Target, the FAD assembly factor SdhE from Pseudomonadota: MNDDVEIRKLKWRCRRGMRELDQLLERWLDTSWRQSGTADRATFLRLLDSEDDRLWKWFLGHEDAPDAELQSLIERIRTR

Starting binder, a nanobody (VHH) of 121 residues: QVQLVESGGGLVQAGGSLRLSCAASGFTVSSQTTYWYRQAPGKEREWVAAIRRGDGSTRYADSVKGRFTISRDNAKNTVYLQMNSLKPEDTAVYYCNVFLEIGPRDYGMYWGQGTQVTVSA

Predicted starting complex, target first:
């Protein structure tokens, strides 16, 4: 139940050295993580576990994410 | 300089149609996936449609499937959103968006200034 600590750890994982992507991930974490249900939080953790090359291709829209849950989350993160 | 300029918005009655344009400069539209988003007053910006770089395959939000069509004209370097069977809930500012490489491992997200669509009952 220590969301501030967990969010700080997750922010470290958002920092991939890819300036704009890092900002998208961090912004969603800051604005949406606390209001998210278990399924969305689990999907975000799967997203952060993905390799940088694939992650950025998904966010650029050059490649679809491997499942609908990841794809839907990516589209929502892009709005932030 | 990368720039996106939306146009074609306006006031239309429910059931009507509009075509939005997103004129791009500073990059070639066929080389980037282009998105349409929209934002109604007091709401979060939401994804509407996308057209993929290269092959031009398209994706749509469920709320607009069958009514909206995204397309592009490479000669004019422009992406379009054809909106048919418009509903009052489609009222929003519509934005086009790209996320593109601006240097080695350096990417920029670009938005246009938006075009207002208002659908009256």

The site on SdhE is mostly helical. It includes a charged pair (R19, E20), a hydrophobic patch (L24, W56, F59, L60), a loop from G61 to D64, and the C-terminal stretch from Q71 to R80. The nanobody meets it with all three CDRs and part of its framework. Residues are numbered sequentially along each chain, with no antibody scheme applied.

The structures here are computed, and every statement about binding is inferred from them rather than measured. Each mutant makes one substitution in the running best, initially the starting binder, and is compared with it.

## Mutant 1: D106G

D106, in the binder's CDR3, forms a salt bridge with target R19. With glycine in its place, predicted binding is essentially unchanged, and the running best stays as it is. G106 has no consistent contact with SdhE, which suggests that the salt bridge contributes little.

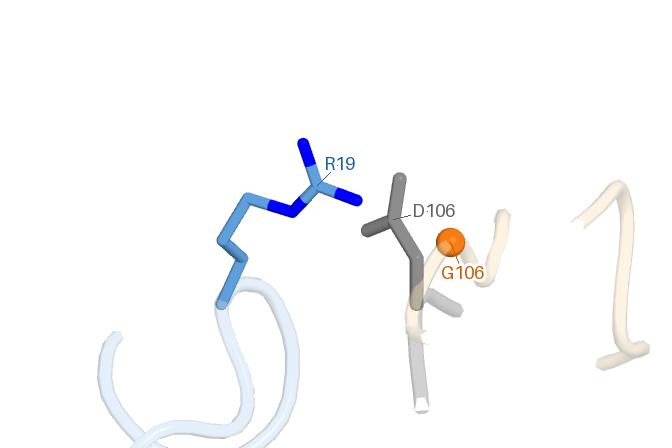
D106G beside target R19, with the old side chain in gray, the new one in orange and target residues in blue. Here and below, any dashes link polar atoms that lie close in one sampled model; the text counts only contacts that most of the models share.

## Mutant 2: R59K

R59, in CDR2, lies against target Q71 and pairs with target E75. Lysine here is predicted to diminish binding and is not kept. The mutant cannot be placed reliably on SdhE. Since the charge is preserved, arginine's longer reach and flat guanidinium group probably matter too.

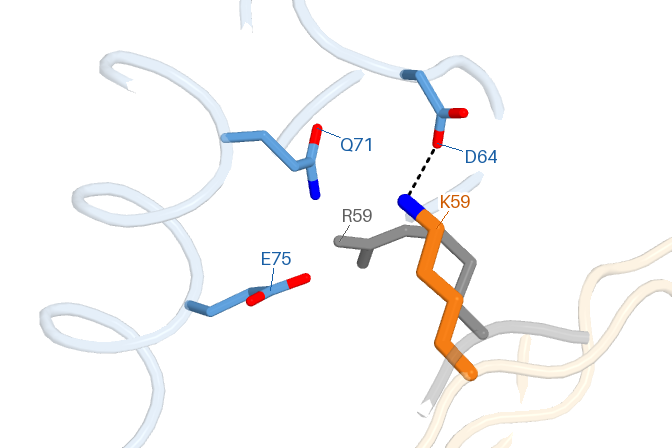
R59K with target D64, Q71 and E75.

## Mutant 3: N97W

N97, at the base of CDR3, hydrogen-bonds to target R78. The tryptophan mutant is predicted to bind far worse and is dropped. No dependable pose emerges, but a bulky indole plausibly cannot fit where a small amide meets the arginine.

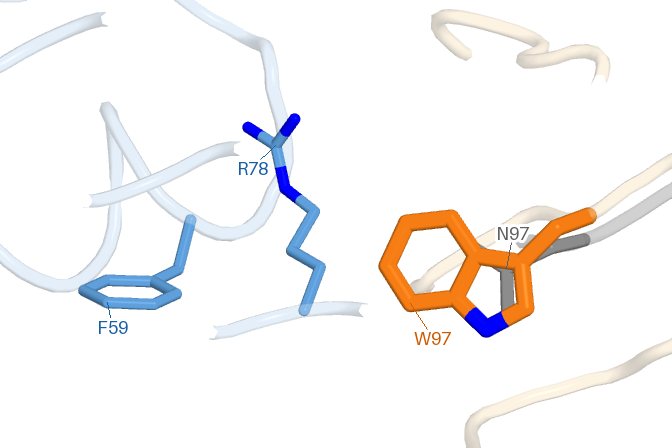
N97W with target F59 and R78.

## Mutant 4: R52Y

R52, in CDR2, makes a salt bridge with D64 in the target's loop. Predicted binding is sharply reduced with tyrosine, so arginine stays. The mutant's position on SdhE is uncertain. A rigid, neutral ring is probably a poor replacement for a flexible cation facing an aspartate.

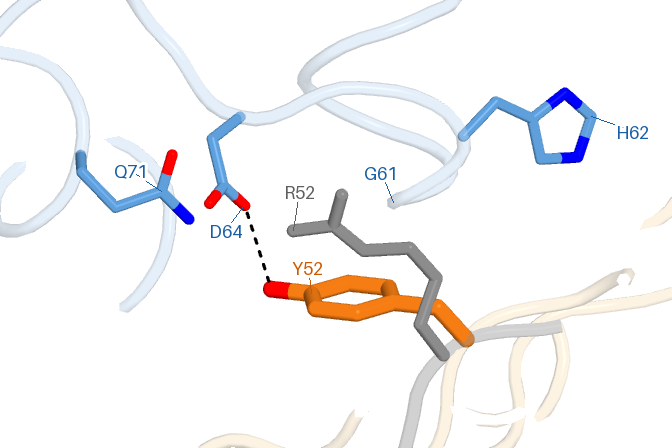
R52Y with target G61, H62, D64 and Q71.

## Mutant 5: F99M

F99, in CDR3, rests against target E20, L24, F59 and L60. Methionine is predicted to boost binding, and F99M enters the running best.

M99 touches target F59 and L60. Further along CDR3, binder R105 gains a hydrogen bond to the backbone of target R16 and a contact with target M18. A slimmer, more flexible side chain may let the loop settle better while still covering the hydrophobic patch.

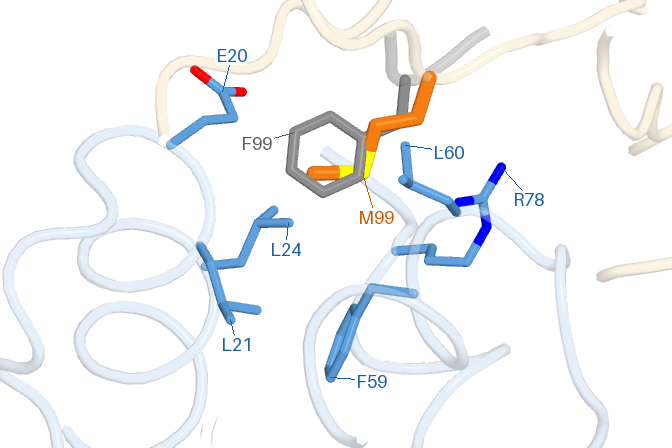
F99M among target E20, L21, L24, F59, L60 and R78.

## Mutant 6: Y35E

In the running best, Y35 of CDR1 hydrogen-bonds to the backbone of target G61 and leans on target R78. Glutamate is predicted to weaken binding greatly and is rejected. The complex is not modelled with any confidence. Although glutamate could in principle pair with R78, it gives up the ring and probably leaves a charge next to the hydrophobic patch.

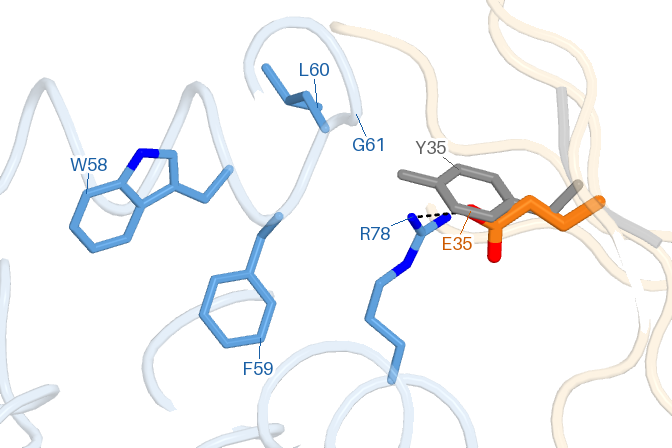
Y35E with target W58, F59, L60, G61 and R78.

## Mutant 7: Y35S

The same tyrosine, spanning target G61 and R78, becomes serine. This mutant is predicted to bind worse, and Y35 is retained. S35 only grazes target R78, while binder D106 gains a packing contact with target R19. Serine has a hydroxyl but neither the reach nor the aromatic surface of tyrosine, and the ring is the likely common loss in both substitutions here.

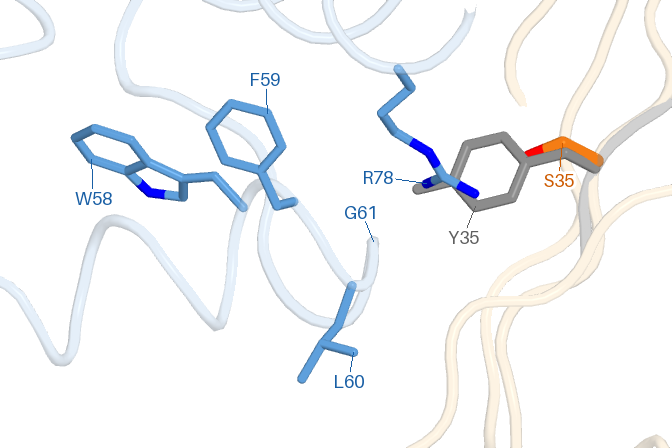
Y35S with target W58, F59, L60, G61 and R78.

## Mutant 8: N97D

Binder N97, hydrogen-bonded to target R78, is exchanged for aspartate. Predicted binding is reduced, so the substitution is not carried forward.

D97 does form a salt bridge with target R78, and binder R53 gains a hydrogen bond to target H62, but binder M99 loses target F59. Shielding a carboxylate from water may cost more than the ion pair returns. Together with N97W, this points to a need for a side chain that is both small and neutral.

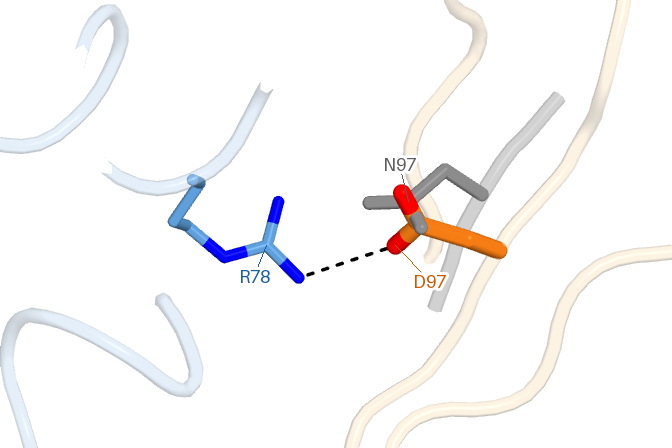
N97D beside target R78.

## Mutant 9: Y107K

Y107, in CDR3, lies over target W56 and L60. A lysine there is predicted to diminish binding, leaving the running best as it was.

K107 still touches both residues. Binder D106 and M109 gain packing against target R19 and E20 respectively, and binder R105 loses target M18. The contacts give no clear explanation, though a charged group may sit poorly on this hydrophobic surface.

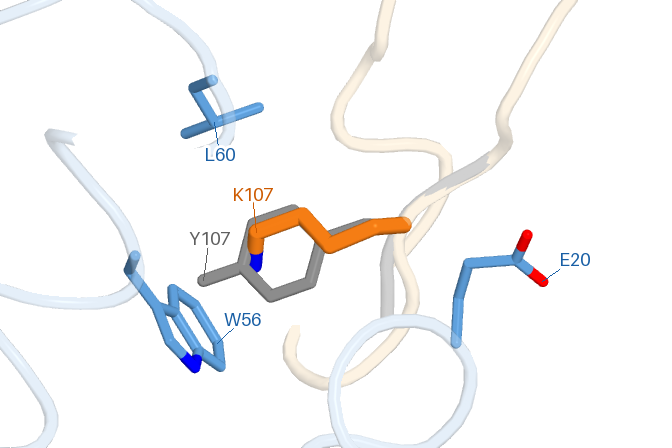
Y107K with target E20, W56 and L60.

## Mutant 10: M99I

Binder M99, in contact with target F59 and L60, becomes isoleucine. The mutant is predicted to bind worse and is set aside.

I99 keeps target L60 but trades F59 for R78. Binder Y107 gains a hydrogen bond to target W56, while binder R105 loses its hold on target R16 and M18. Isoleucine branches right next to the backbone, which may shift the loop and keep the side chain from reaching F59.

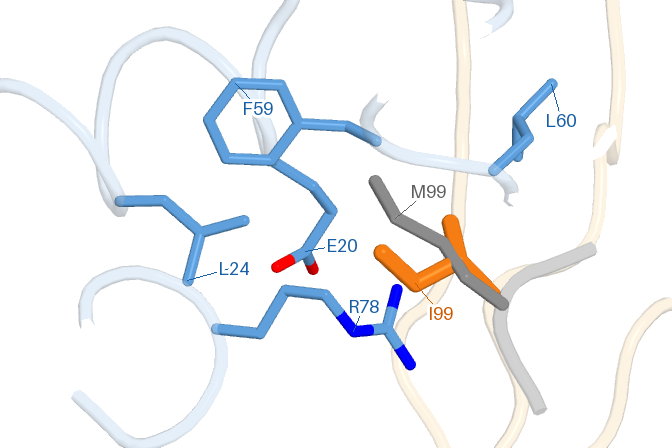
M99I among target E20, L24, F59, L60 and R78.

## Mutant 11: Y107S

Binder Y107, which covers target W56 and L60, is shortened to serine. Predicted binding is improved, and Y107S joins F99M in the running best.

S107 touches target W56 but not L60. Binder E101 now also lies against W56, and binder R52 gains a hydrogen bond to the backbone of target G61. A small side chain may let the neighboring residues come closer, which neither tyrosine nor the long lysine would allow.

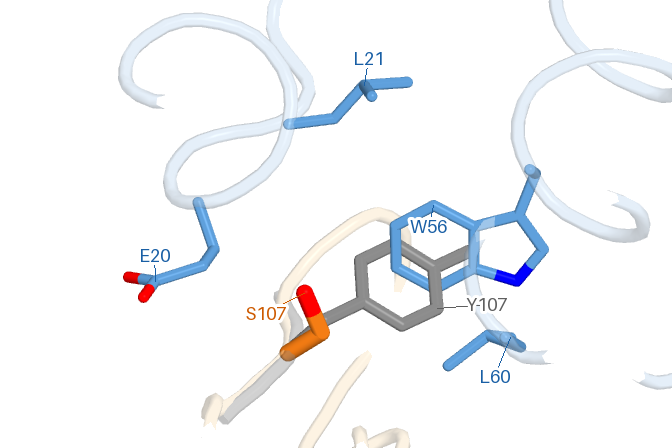
Y107S with target E20, L21, W56 and L60.

## Mutant 12: D106N

Binder D106, still paired with target R19, is replaced by its neutral counterpart, asparagine. Predicted binding is about the same, and the aspartate remains. N106 rests against R19 without a salt bridge. As with glycine, losing the charge seems to cost little, perhaps because water competes for this ion pair.

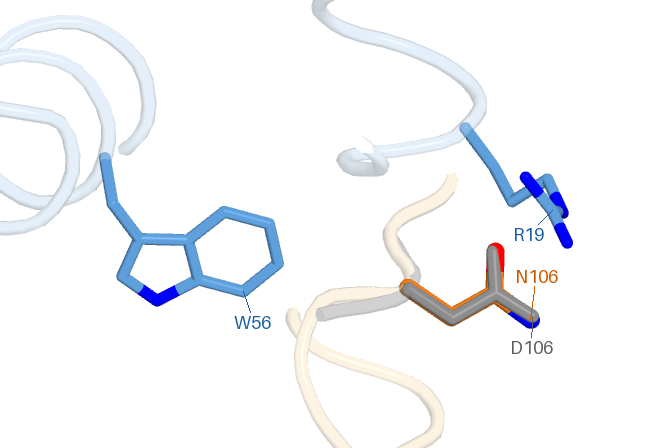
D106N with target R19 and W56.

## Mutant 13: Q32N

Q32, in CDR1, makes only a glancing contact with target H62. The shorter asparagine is predicted to strengthen binding and is adopted into the running best. N32 has no lasting contact with SdhE, and binder R52 loses a hydrogen bond to the backbone of target H62. The contacts do not explain the gain.

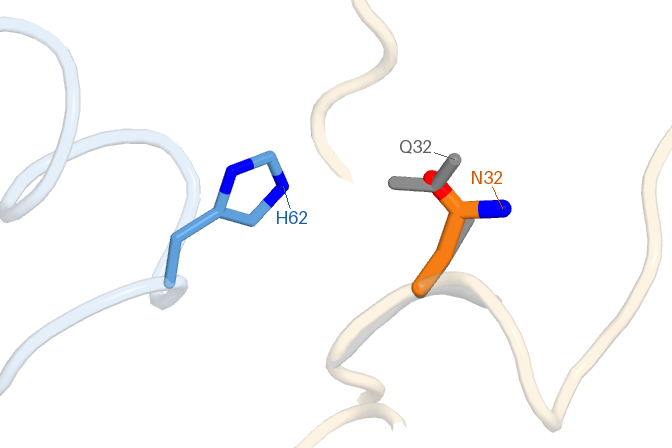
Q32N beside target H62.

## Mutant 14: M99L

In the current running best, binder M99 touches target E20, L24, F59 and L60. With leucine the nanobody is predicted to bind better, so L99 is carried forward with N32 and S107.

L99 keeps target E20, F59 and L60 and reaches W56 instead of L24. Binder E101 gains a hydrogen bond to target W56. Meanwhile, binder R105 loses its contact with target M18 and a salt bridge to target D52, and binder M109 leaves target E20. Shape is the likely reason for the gain: leucine is smaller than phenylalanine, less flexible than methionine, and branches further from the backbone than isoleucine.

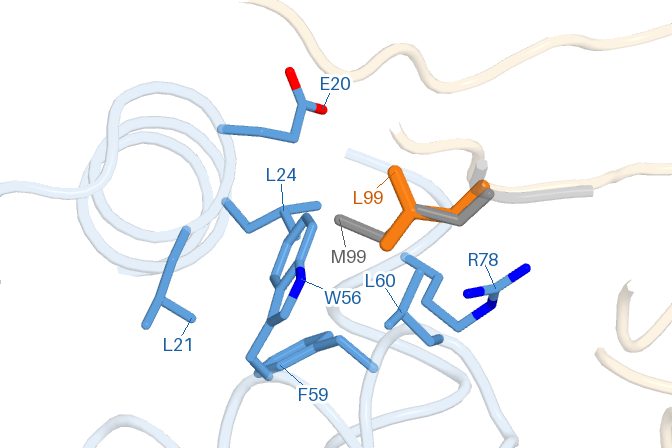
M99L among target E20, L21, L24, W56, F59, L60 and R78.

## Mutant 15: R59N

Binder R59 now forms salt bridges with both target D64 and E75 and lies against target Q71. Asparagine is predicted to diminish binding severely and is discarded. No trustworthy pose is found. It lacks both the charge and the length to link the two acids, which may be why the drop is larger than with lysine.

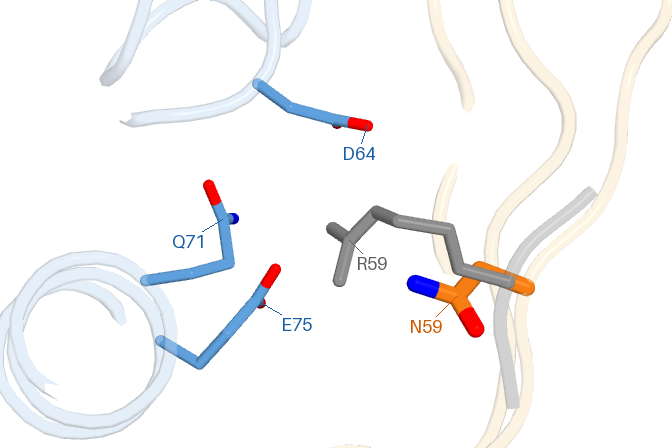
R59N with target D64, Q71 and E75.

## Mutant 16: V98Q

V98, in CDR3, just brushes target R78. Predicted binding is reduced with glutamine, and valine is kept. Q98 makes the same marginal contact, so the interface offers no explanation. Valine may instead help to support the base of the loop.

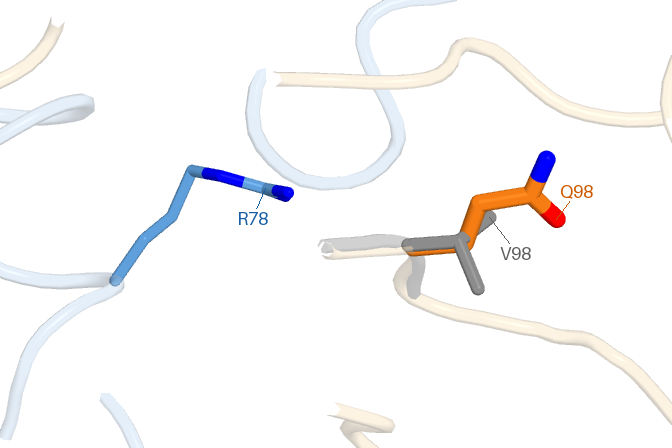
V98Q beside target R78.

## Mutant 17: M109D

M109, late in CDR3, lies against target R78. The aspartate mutant is predicted to bind much worse and is not taken up. It yields no reliable binding arrangement. Methionine probably supplies a nonpolar surface for the arginine to rest on, whereas aspartate brings a charge close to the hydrophobic patch and to target E20.

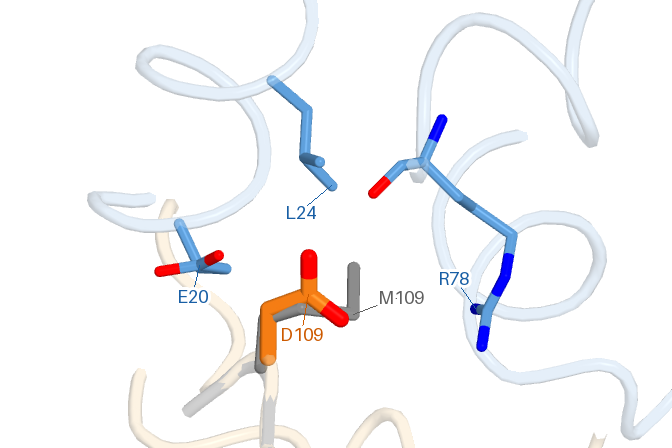
M109D overlaid on the earlier design's pose, with target E20, L24 and R78.

## Mutant 18: R52H

Binder R52 hydrogen-bonds to the backbone of target G61 and pairs with target D64. Histidine is predicted to weaken binding substantially, so the running best keeps its arginine.

H52 makes only a hydrogen bond to target D64, and binder L99 and E101 lose, respectively, their packing and hydrogen bond with target W56. Binder R105 gains a salt bridge to target D53 and binder M109 a contact with target L24, but these evidently do not compensate. Like tyrosine, histidine probably lacks the reach and full positive charge that this loop calls for.

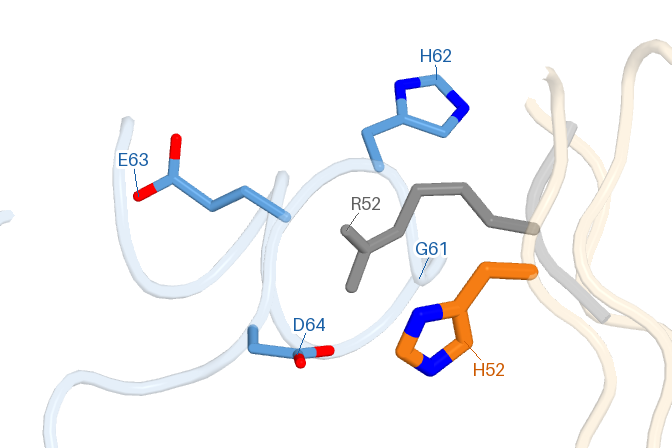
R52H with target G61, H62, E63 and D64.

## The resulting design

The best design overall differs from the start by Q32N, F99L (by way of methionine) and Y107S. It is predicted to bind far better than the starting nanobody, and its interface is modelled with confidence.

Final sequence: QVQLVESGGGLVQAGGSLRLSCAASGFTVSSNTTYWYRQAPGKEREWVAAIRRGDGSTRYADSVKGRFTISRDNAKNTVYLQMNSLKPEDTAVYYCNVLLEIGPRDSGMYWGQGTQVTVSA

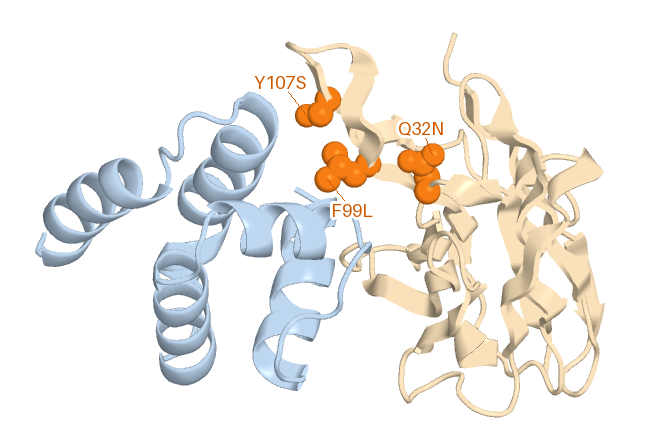
The whole final complex, with SdhE in pale blue, the nanobody in pale orange and the side chains that differ from the start as orange spheres.

## What SdhE wants from a binder

On the target's hydrophobic patch at W56, F59 and L60, the predictions favor a medium-sized aliphatic side chain at binder position 99, with leucine the best tried. Nearby, they favor a small serine at 107 over tyrosine or lysine, an arrangement in which binder E101 also reaches target W56.

Facing target D64 and E75, the predictions favor arginine at binder positions 52 and 59. Rings at 52 and asparagine at 59 are especially costly, and even lysine at 59 falls short.

Around target R78, they favor neutral partners: tyrosine at binder position 35, asparagine at 97 and methionine at 109. Avoid acids at all three, despite the arginine's positive charge, as well as a very short side chain at 35 or a bulky one at 97.

Binder Y37, E44, R45, W47 and W111 form framework contacts with the target's C-terminal stretch, and binder T33 and R53 meet its loop, but none of these is tested by substitution. The binder's salt bridge from 106 to target R19 appears dispensable. Positions with little direct contact can still count, since the predictions favor asparagine at binder position 32 and valine at 98, each over glutamine.